# Mutations in an antibody Fv directed at a bacterial cupin protein

The target is a bacterial cupin type-2 domain-containing protein, of which this sequence may be a single domain. The modelled site spans several strands and their neighbouring loops.

Target: MNKQNLFHNIPGSLPAELLQTLAGNAQVRIERIVSRGHSSPEDFWYDQEQHEFVLLVQGEAELEFQNPAERLRLLAGDWLVIPARRRHRVVRTDMHQDTVWLAVFY

Starting Fv: VH: QVQLVQSGAEVKKPGASVKVSCKAFGYTFTKQYIHWVRQAPGQGLEWVGWINPNSGETNYAQKFQGRVTMTRDTSISTAYMELSRLRSDDTAVYYCARITGVSGPQNIWGQGTMVTVSS VL: DIQMTQSPSSVSASVGDRVTIACRASESVDYQLNWYQQRPGKAPQLLIYASFNRASGVPSRFSGSGSGTDFTLTINSLQPEDFATYYCQQLYGDTWTFGGGTKLEIK

Here is the predicted structure of the unmutated complex.
Amino acid sequence: MNKQNLFHNIPGSLPAELLQTLAGNAQVRIERIVSRGHSSPEDFWYDQEQHEFVLLVQGEAELEFQNPAERLRLLAGDWLVIPARRRHRVVRTDMHQDTVWLAVFY
Amino acid sequence: QVQLVQSGAEVKKPGASVKVSCKAFGYTFTKQYIHWVRQAPGQGLEWVGWINPNSGETNYAQKFQGRVTMTRDTSISTAYMELSRLRSDDTAVYYCARITGVSGPQNIWGQGTMVTVSS
Amino acid sequence: DIQMTQSPSSVSASVGDRVTIACRASESVDYQLNWYQQRPGKAPQLLIYASFNRASGVPSRFSGSGSGTDFTLTINSLQPEDFATYYCQQLYGDTWTFGGGTKLEIK
Repeated sequence: MNKQNLFHNIPGSLPAELLQTLAGNAQVRIERIVSRGHSSPEDFWYDQEQHEFVLLVQGEAELEFQNPAERLRLLAGDWLVIPARRRHRVVRTDMHQDTVWLAVFY
Repeated sequence: QVQLVQSGAEVKKPGASVKVSCKAFGYTFTKQYIHWVRQAPGQGLEWVGWINPNSGETNYAQKFQGRVTMTRDTSISTAYMELSRLRSDDTAVYYCARITGVSGPQNIWGQGTMVTVSS
Repeated sequence: DIQMTQSPSSVSASVGDRVTIACRASESVDYQLNWYQQRPGKAPQLLIYASFNRASGVPSRFSGSGSGTDFTLTINSLQPEDFATYYCQQLYGDTWTFGGGTKLEIK
């Protein structure tokens, strides 16, 4: 068995969020996501076909949702399930440390 | 409206330098990296490098190390690419682009700047 | 830098044909690969992002697949407007390199 660590192997330069598939099958995808102050571009909204379980492991972020409109601040240890087709965007991520997320798409 | 507007065409002799500008409109310039990509006539796209407009940090393709310098002026939302010791095979259209990665794809390309190097 | 190899470099096809374009990375880029369409005299336009997602406004006849090192763009039932040059680009690490391009020409 090969143990891995979510805080290892993060590049020194991140021109965009880093997405890494950790595990999965035909129905499920598990990812590490690393943000370094990155946020969604203007007028971009995610509109995903799968449900997303998302856990913020380190750092801080703010999400914005539509229909109904909502903003949520996430701190380390916070998690939620974003339903399929629920439009959302990342308003901001921590400017002082990397934000490390664990996401499961199912 | 989000757009990138580049400086005009340039004709240079071998050994000279060229500096191309790229002015950003309609978004917060410092929040997104600017990439420079060139395309020689009849050839493919070639990534030159990126600049983080917030910090000034740069990264260049190995081929251009030592000849390219990317800078920016945040007060006028403008990125610059300077290529030195020009050769005839540097003749190309040079694009600036905002490429936001796979997790939030919104690609905005400048109109391109033709740089011609001839003796 | 991660090298991206596209094949074929050109292909001739007729309207209505199915075309497949391959892109191979010198090392794994996970699924962080974009496809672009470029018409003569124009800047490239994003076609597929993250290997398999169509960009906004892209017709369903375009599809992408692959992960790791091997990626494919497929165009089903070619239309006259599809005759262009196609590029892949990896967005893994801190360098974001392009494939050499595939020119799709009308037969």

Structures and binding outcomes alike are computed, and none comes from an experiment. Binder residues carry H: or L: for the heavy or light chain, and target residues have no prefix. Numbering is sequential along each chain and follows no antibody scheme.

Each mutant is compared with the working design, the best so far, and its mutations are kept only if it improves on that design.

## H:S103R/H:G104S

In CDR-H3, H:Ser103 hydrogen-bonds to Glu17, lies against Leu19 and bonds to Tyr46 through its backbone. H:Gly104 only grazes Pro41, Phe44 and Tyr46. Predicted affinity with H:S103R/H:G104S improves on the start, and this mutant becomes the working design.

H:Arg103 extends across Leu19, Tyr46 and Phe105 and hydrogen-bonds to Gln48, although it nears the like-charged Arg29. H:Ser104 settles against Pro41 and Phe44. Fuller coverage of this nonpolar surface probably helps, but neither mutation can be credited alone.

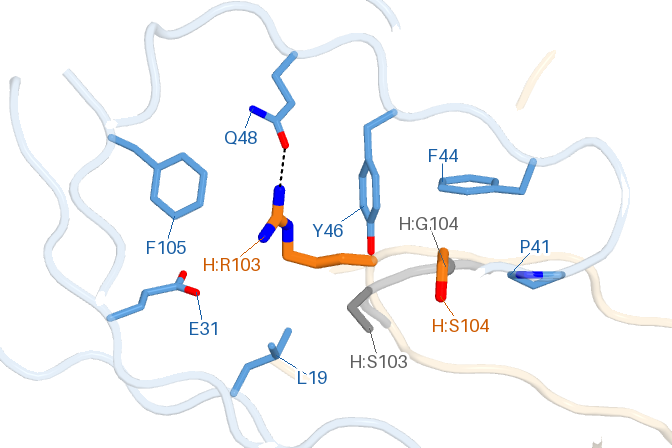
H:S103R/H:G104S near Leu19, Phe44, Tyr46 and Phe105, with old side chains gray, new ones orange and target residues blue. Each close-up shows one of several predicted models, with close polar atoms joined by dashes; some don't hold up in repeat predictions, and the text doesn't count them.

## H:P105L/L:D30Y

H:Pro105 in CDR-H3 rests on Phe44, and L:Asp30 in CDR-L1 hydrogen-bonds to the side chain and backbone of Thr21. Following H:P105L/L:D30Y, predicted binding is greatly reduced. No reliable complex emerges, so lost Thr21 bonds and a less rigid CDR-H3 are only possible causes.

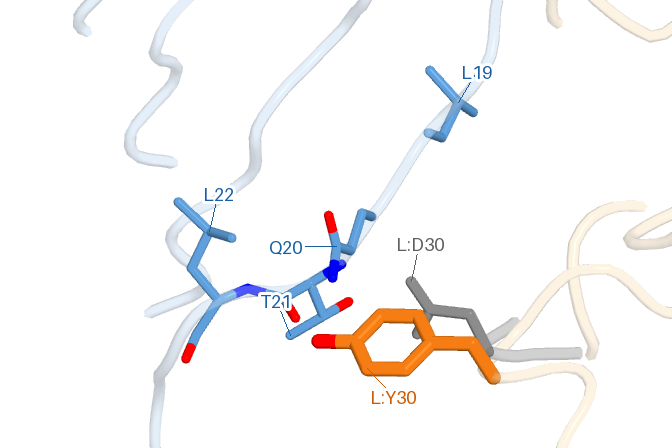
L:D30Y superimposed on the earlier pose, beside Leu19 to Leu22.

## L:D30S

Serine replaces L:Asp30, the hydrogen-bond partner of Thr21. The change is predicted to hurt binding. L:Ser30 bonds to the Leu19 backbone instead, which suggests that the shorter side chain cannot supply the same anchorage at Thr21.

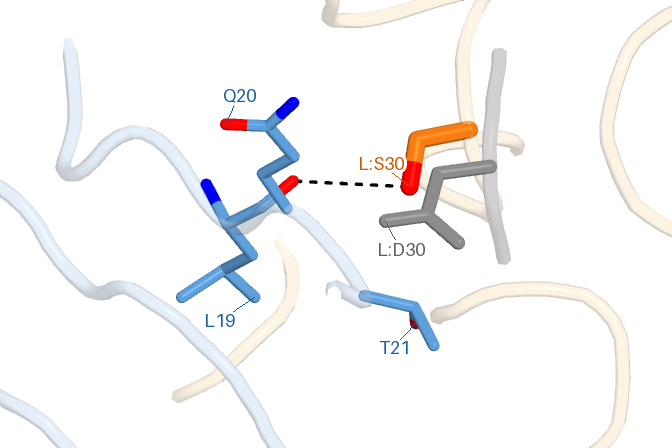
L:D30S with Leu19, Gln20 and Thr21.

## L:W96L

L:Trp96 in CDR-L3 covers Pro15 and Ala16. After L:W96L, the binder is expected to hold the target far more loosely than the working design does. Leucine makes no lasting target contact, probably because it lacks the reach and flat face of the indole. H:Arg103 also leaves Phe105 for Ile33 and Glu52.

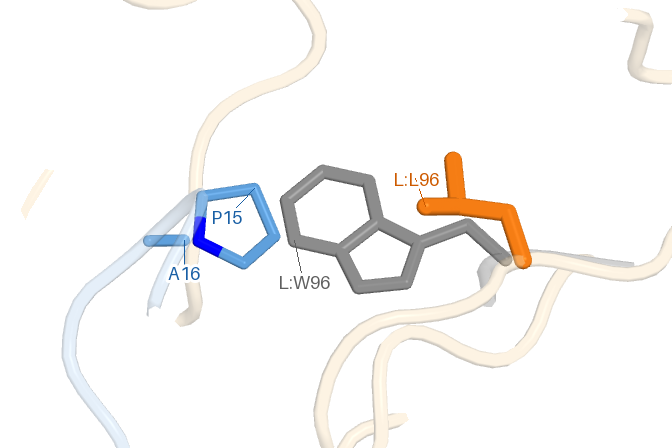
L:W96L with Pro15 and Ala16.

## H:E57T/H:G101Y

H:Glu57 in CDR-H2 hydrogen-bonds to Ser13, while H:Gly101 in CDR-H3 brushes Ala16. For H:E57T/H:G101Y, the computed binding verdict is strongly unfavorable. The binder cannot be placed with confidence. Threonine may fall short of Ser13, or tyrosine may crowd a space suited to glycine.

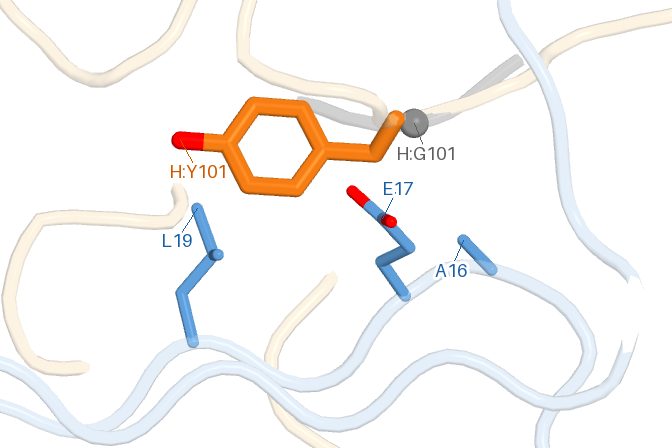
H:G101Y with Ala16, Glu17 and Leu19.

## L:Y31H

L:Tyr31 in CDR-L1 lies against Leu19 and Glu31 and hydrogen-bonds to the latter. Predicted affinity with L:Y31H declines from that of the working design. Histidine loses these contacts and only skims Thr21, so the length and hydroxyl of tyrosine appear to matter.

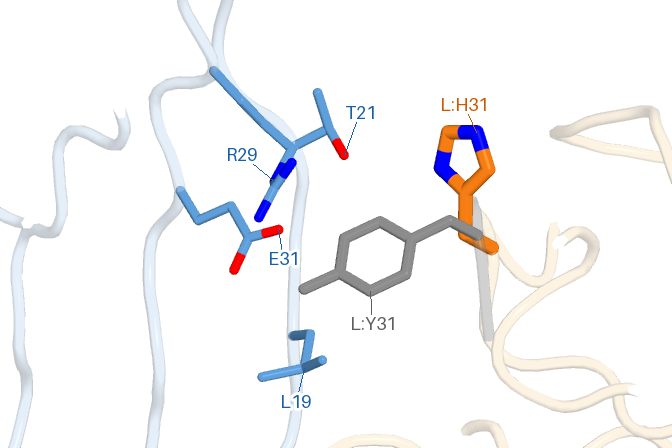
L:Y31H with Leu19, Thr21, Arg29 and Glu31.

## H:E57Q/L:Y31S

These mutations replace H:Glu57, which bonds to Ser13, and L:Tyr31, which meets Leu19 and Glu31. Following the pair, modelled binding is reduced. H:Gln57 and L:Ser31 make only faint contact with Ser13 and Thr21, respectively. The result is consistent with a need for the tyrosine, though the two effects are not separated.

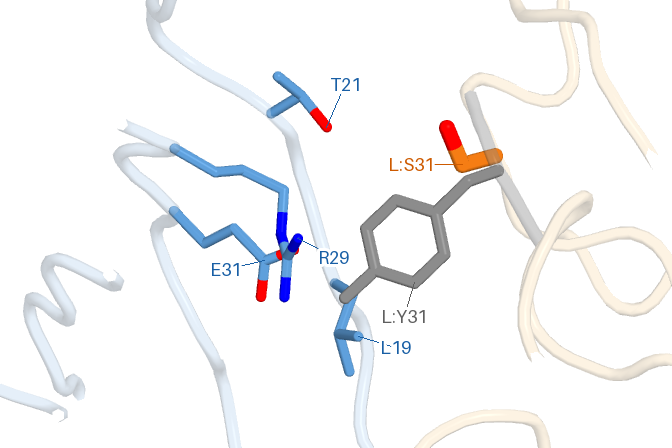
L:Y31S with Leu19, Thr21, Arg29 and Glu31.

## H:W50R/H:R98K

H:Trp50 in CDR-H2 sits against Ser13 and Pro15, and H:Arg98 in CDR-H3 forms a salt bridge with Glu42. The H:W50R/H:R98K change is predicted to hurt binding severely. The bound arrangement is uncertain, but removing an aromatic face from Pro15 or shortening the partner of Glu42 could be responsible.

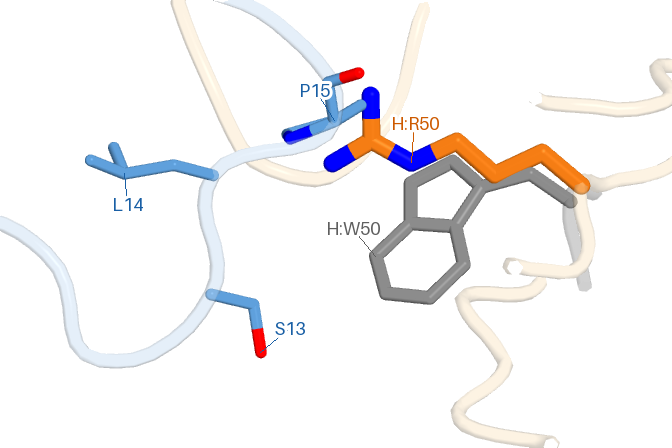
H:W50R overlaid on the earlier pose, beside Ser13, Leu14 and Pro15.

## H:Y33I/H:G101Y

H:Tyr33 in CDR-H1 contacts Leu14 and Pro15, and H:Gly101 lies at the edge of Ala16. After H:Y33I/H:G101Y, the predicted hold on the target is much looser, and no dependable complex is found. Both mutants containing H:G101Y fare badly, which casts suspicion on that mutation without isolating it.

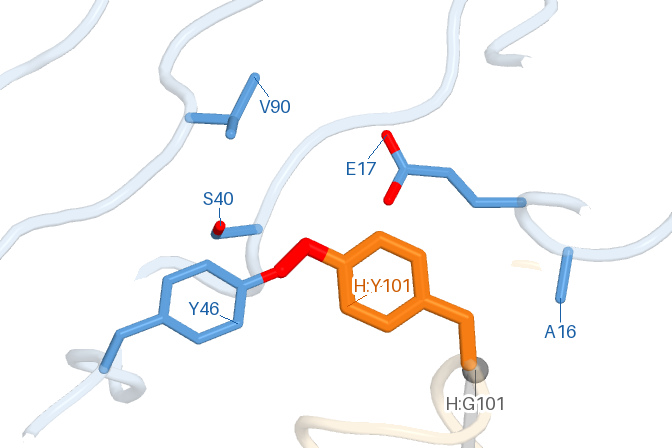
H:G101Y with Ala16, Glu17, Ser40, Tyr46 and Val90.

## H:Y33N

Asparagine replaces the H:Tyr33 ring that rests on Leu14 and Pro15. The computed binding verdict is favorable, and H:Y33N joins the working design.

H:Asn33 stays against Pro15 and hydrogen-bonds to its backbone. Nearby, H:Thr28 gains hydrogen bonds to Glu42, and H:Gln32 meets Pro41. The smaller amide plausibly satisfies an exposed backbone group while letting CDR-H1 sit closer.

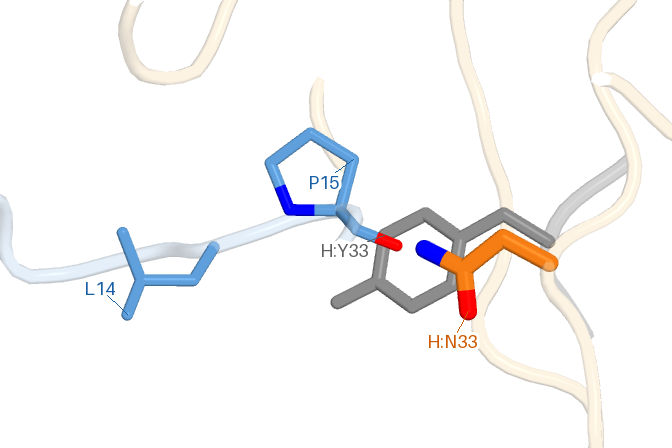
H:Y33N with Leu14 and Pro15.

## H:N33D/L:G93A

H:Asn33 bonds to the Pro15 backbone, and L:Gly93 in CDR-L3 lightly touches Pro15 and Leu18. Predicted affinity with H:N33D/L:G93A declines sharply, leaving no trustworthy pose. Aspartate cannot donate a hydrogen bond to a backbone carbonyl, and the alanine methyl may crowd its loop, so either could contribute.

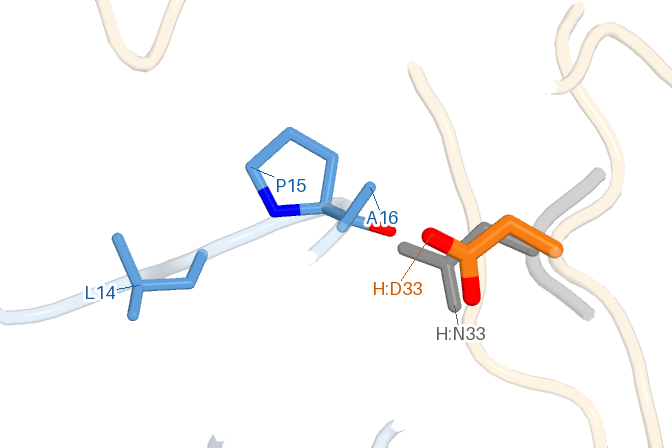
H:N33D placed on the earlier pose, beside Leu14, Pro15 and Ala16.

## H:Q106R

H:Gln106 in CDR-H3 lies against Pro41 and Phe44. Following H:Q106R, computed binding is greatly reduced. Arginine leaves both residues and forms a salt bridge with Asp43. A charge pair that is probably exposed to water seems a poor exchange for that packing.

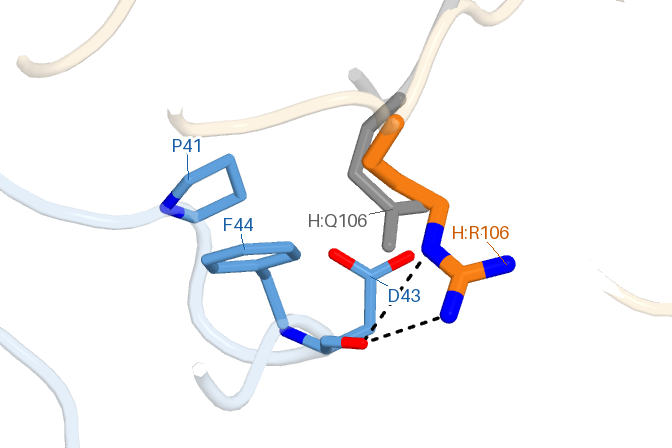
H:Q106R with Pro41, Asp43 and Phe44.

## H:S104G/L:W96T

H:Ser104 touches Phe44, and L:Trp96 covers Pro15 and Ala16. The H:S104G/L:W96T change is expected to hurt binding badly, and its complex is poorly defined. Given L:W96L, losing the indole may be explanation enough, so the value of H:Ser104 remains unresolved.

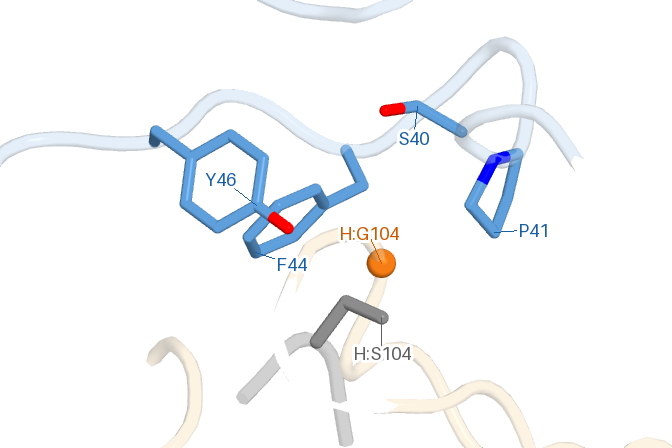
H:S104G with Ser40, Pro41, Phe44 and Tyr46.

## H:Q32Y

H:Gln32 in CDR-H1 hydrogen-bonds to the Ser39 backbone and rests on Pro41. After H:Q32Y, the modelled binder holds the target far more loosely. Tyrosine keeps Pro41 and bonds to Glu42, but its link to Ser39 is gone, as are the H:Asn33 bond to Pro15 and the H:Thr28 side-chain bond to Glu42. The bulky ring probably shifts CDR-H1.

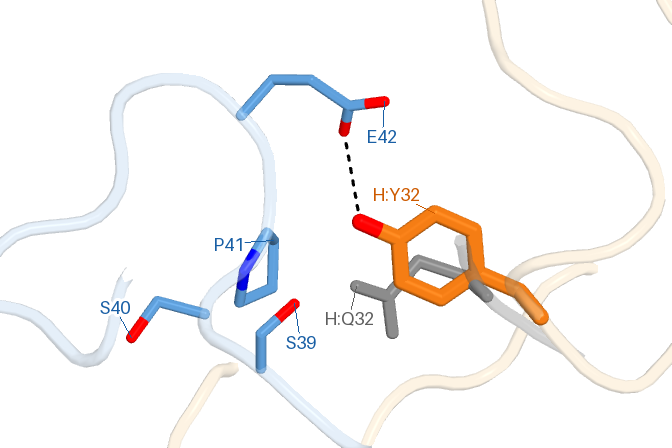
H:Q32Y with Ser39 to Glu42.

## L:W96F

Phenylalanine replaces L:Trp96, which spans Pro15 and Ala16. The predicted binding verdict is unfavorable. L:Phe96 retains Pro15 but loses Ala16. The penalty is milder than with leucine, suggesting that a smaller aromatic ring does part of the indole's job.

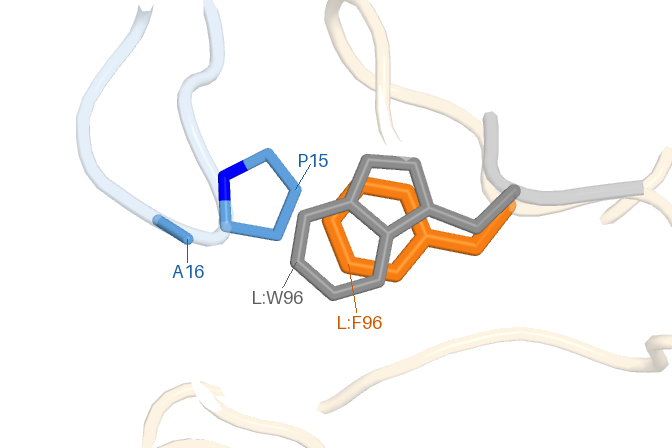
L:W96F with Pro15 and Ala16.

## H:Q32H/L:D94E

H:Gln32 engages the Ser39 backbone and Pro41, while L:Asp94 in CDR-L3 touches Ser13. Predicted affinity with H:Q32H/L:D94E declines. Like tyrosine, histidine trades the Ser39 bond for one to Glu42. That trade may be the cost, although L:Glu94 also extends to Pro11 and H:Gln106 loses Phe44.

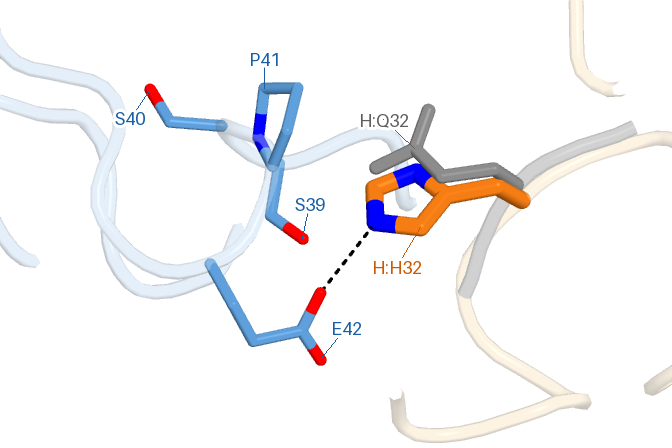
H:Q32H with Ser39 to Glu42.

## L:S51A

L:Ser51 in CDR-L2 has no persistent target contact. Following L:S51A, predicted binding is essentially unaltered, and the working design keeps serine. Alanine also stays clear of the target, which likely explains the tolerance.

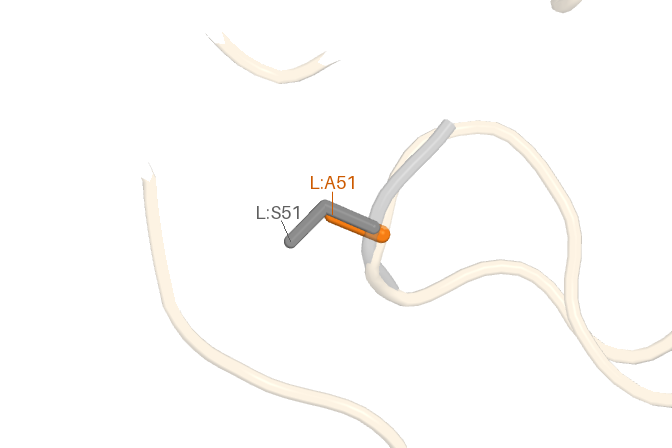
L:S51A, with no target residue near enough to draw.

## H:V102S

H:Val102 in CDR-H3 makes only glancing contact with Leu19. The H:V102S change is predicted to hurt binding greatly, and no well-defined pose results. So small a contact does not explain the loss; valine may help shape the loop.

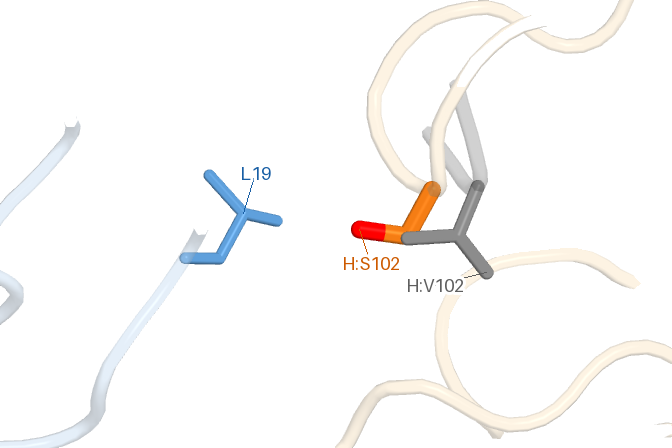
H:V102S with Leu19.

## H:Y33N/H:S103R/H:G104S and the target's preferences

The best design carries H:Y33N/H:S103R/H:G104S. It is predicted to bind far better than the starting Fv, and its interface is modelled with confidence.

Final Fv: VH: QVQLVQSGAEVKKPGASVKVSCKAFGYTFTKQNIHWVRQAPGQGLEWVGWINPNSGETNYAQKFQGRVTMTRDTSISTAYMELSRLRSDDTAVYYCARITGVRSPQNIWGQGTMVTVSS VL: DIQMTQSPSSVSASVGDRVTIACRASESVDYQLNWYQQRPGKAPQLLIYASFNRASGVPSRFSGSGSGTDFTLTINSLQPEDFATYYCQQLYGDTWTFGGGTKLEIK

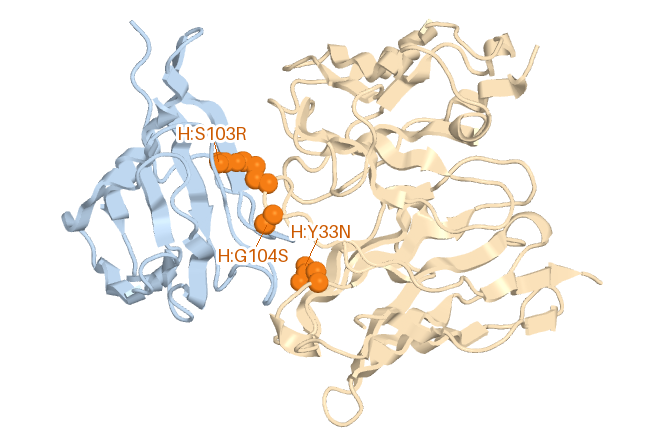
The final complex, with the target pale blue, the binder pale orange and the side chains changed by H:Y33N/H:S103R/H:G104S as orange spheres.

At the loop from Ser13 to Ala16, the predictions favor a large aromatic at L:96, with tryptophan the best tried, and a small neutral hydrogen-bond donor, asparagine, at H:33. H:Trp50 and H:Glu57 also contact this loop, though neither is varied alone.

Along the strands, they favor L:Asp30 for bonding to Thr21 and L:Tyr31 for reaching Leu19 and Glu31. H:Arg103 and H:Ser104 are favored as a pair. In the final model, the long arginine lies on Leu19 and Phe105 and forms a salt bridge with Glu31, while serine touches Phe44.

At the loop from Ser39 to Phe44, they favor glutamine at both H:32 and H:106, which preserves the Ser39 backbone bond and the packing around Pro41 and Phe44.

The predictions argue against smaller side chains at L:30, L:31 and L:96, rings at H:32, arginine at H:106, serine in place of H:Val102 and, less certainly, bulk at H:101. A new salt bridge or hydrogen bond does not appear to pay when it displaces established packing or bonds to the target's backbone.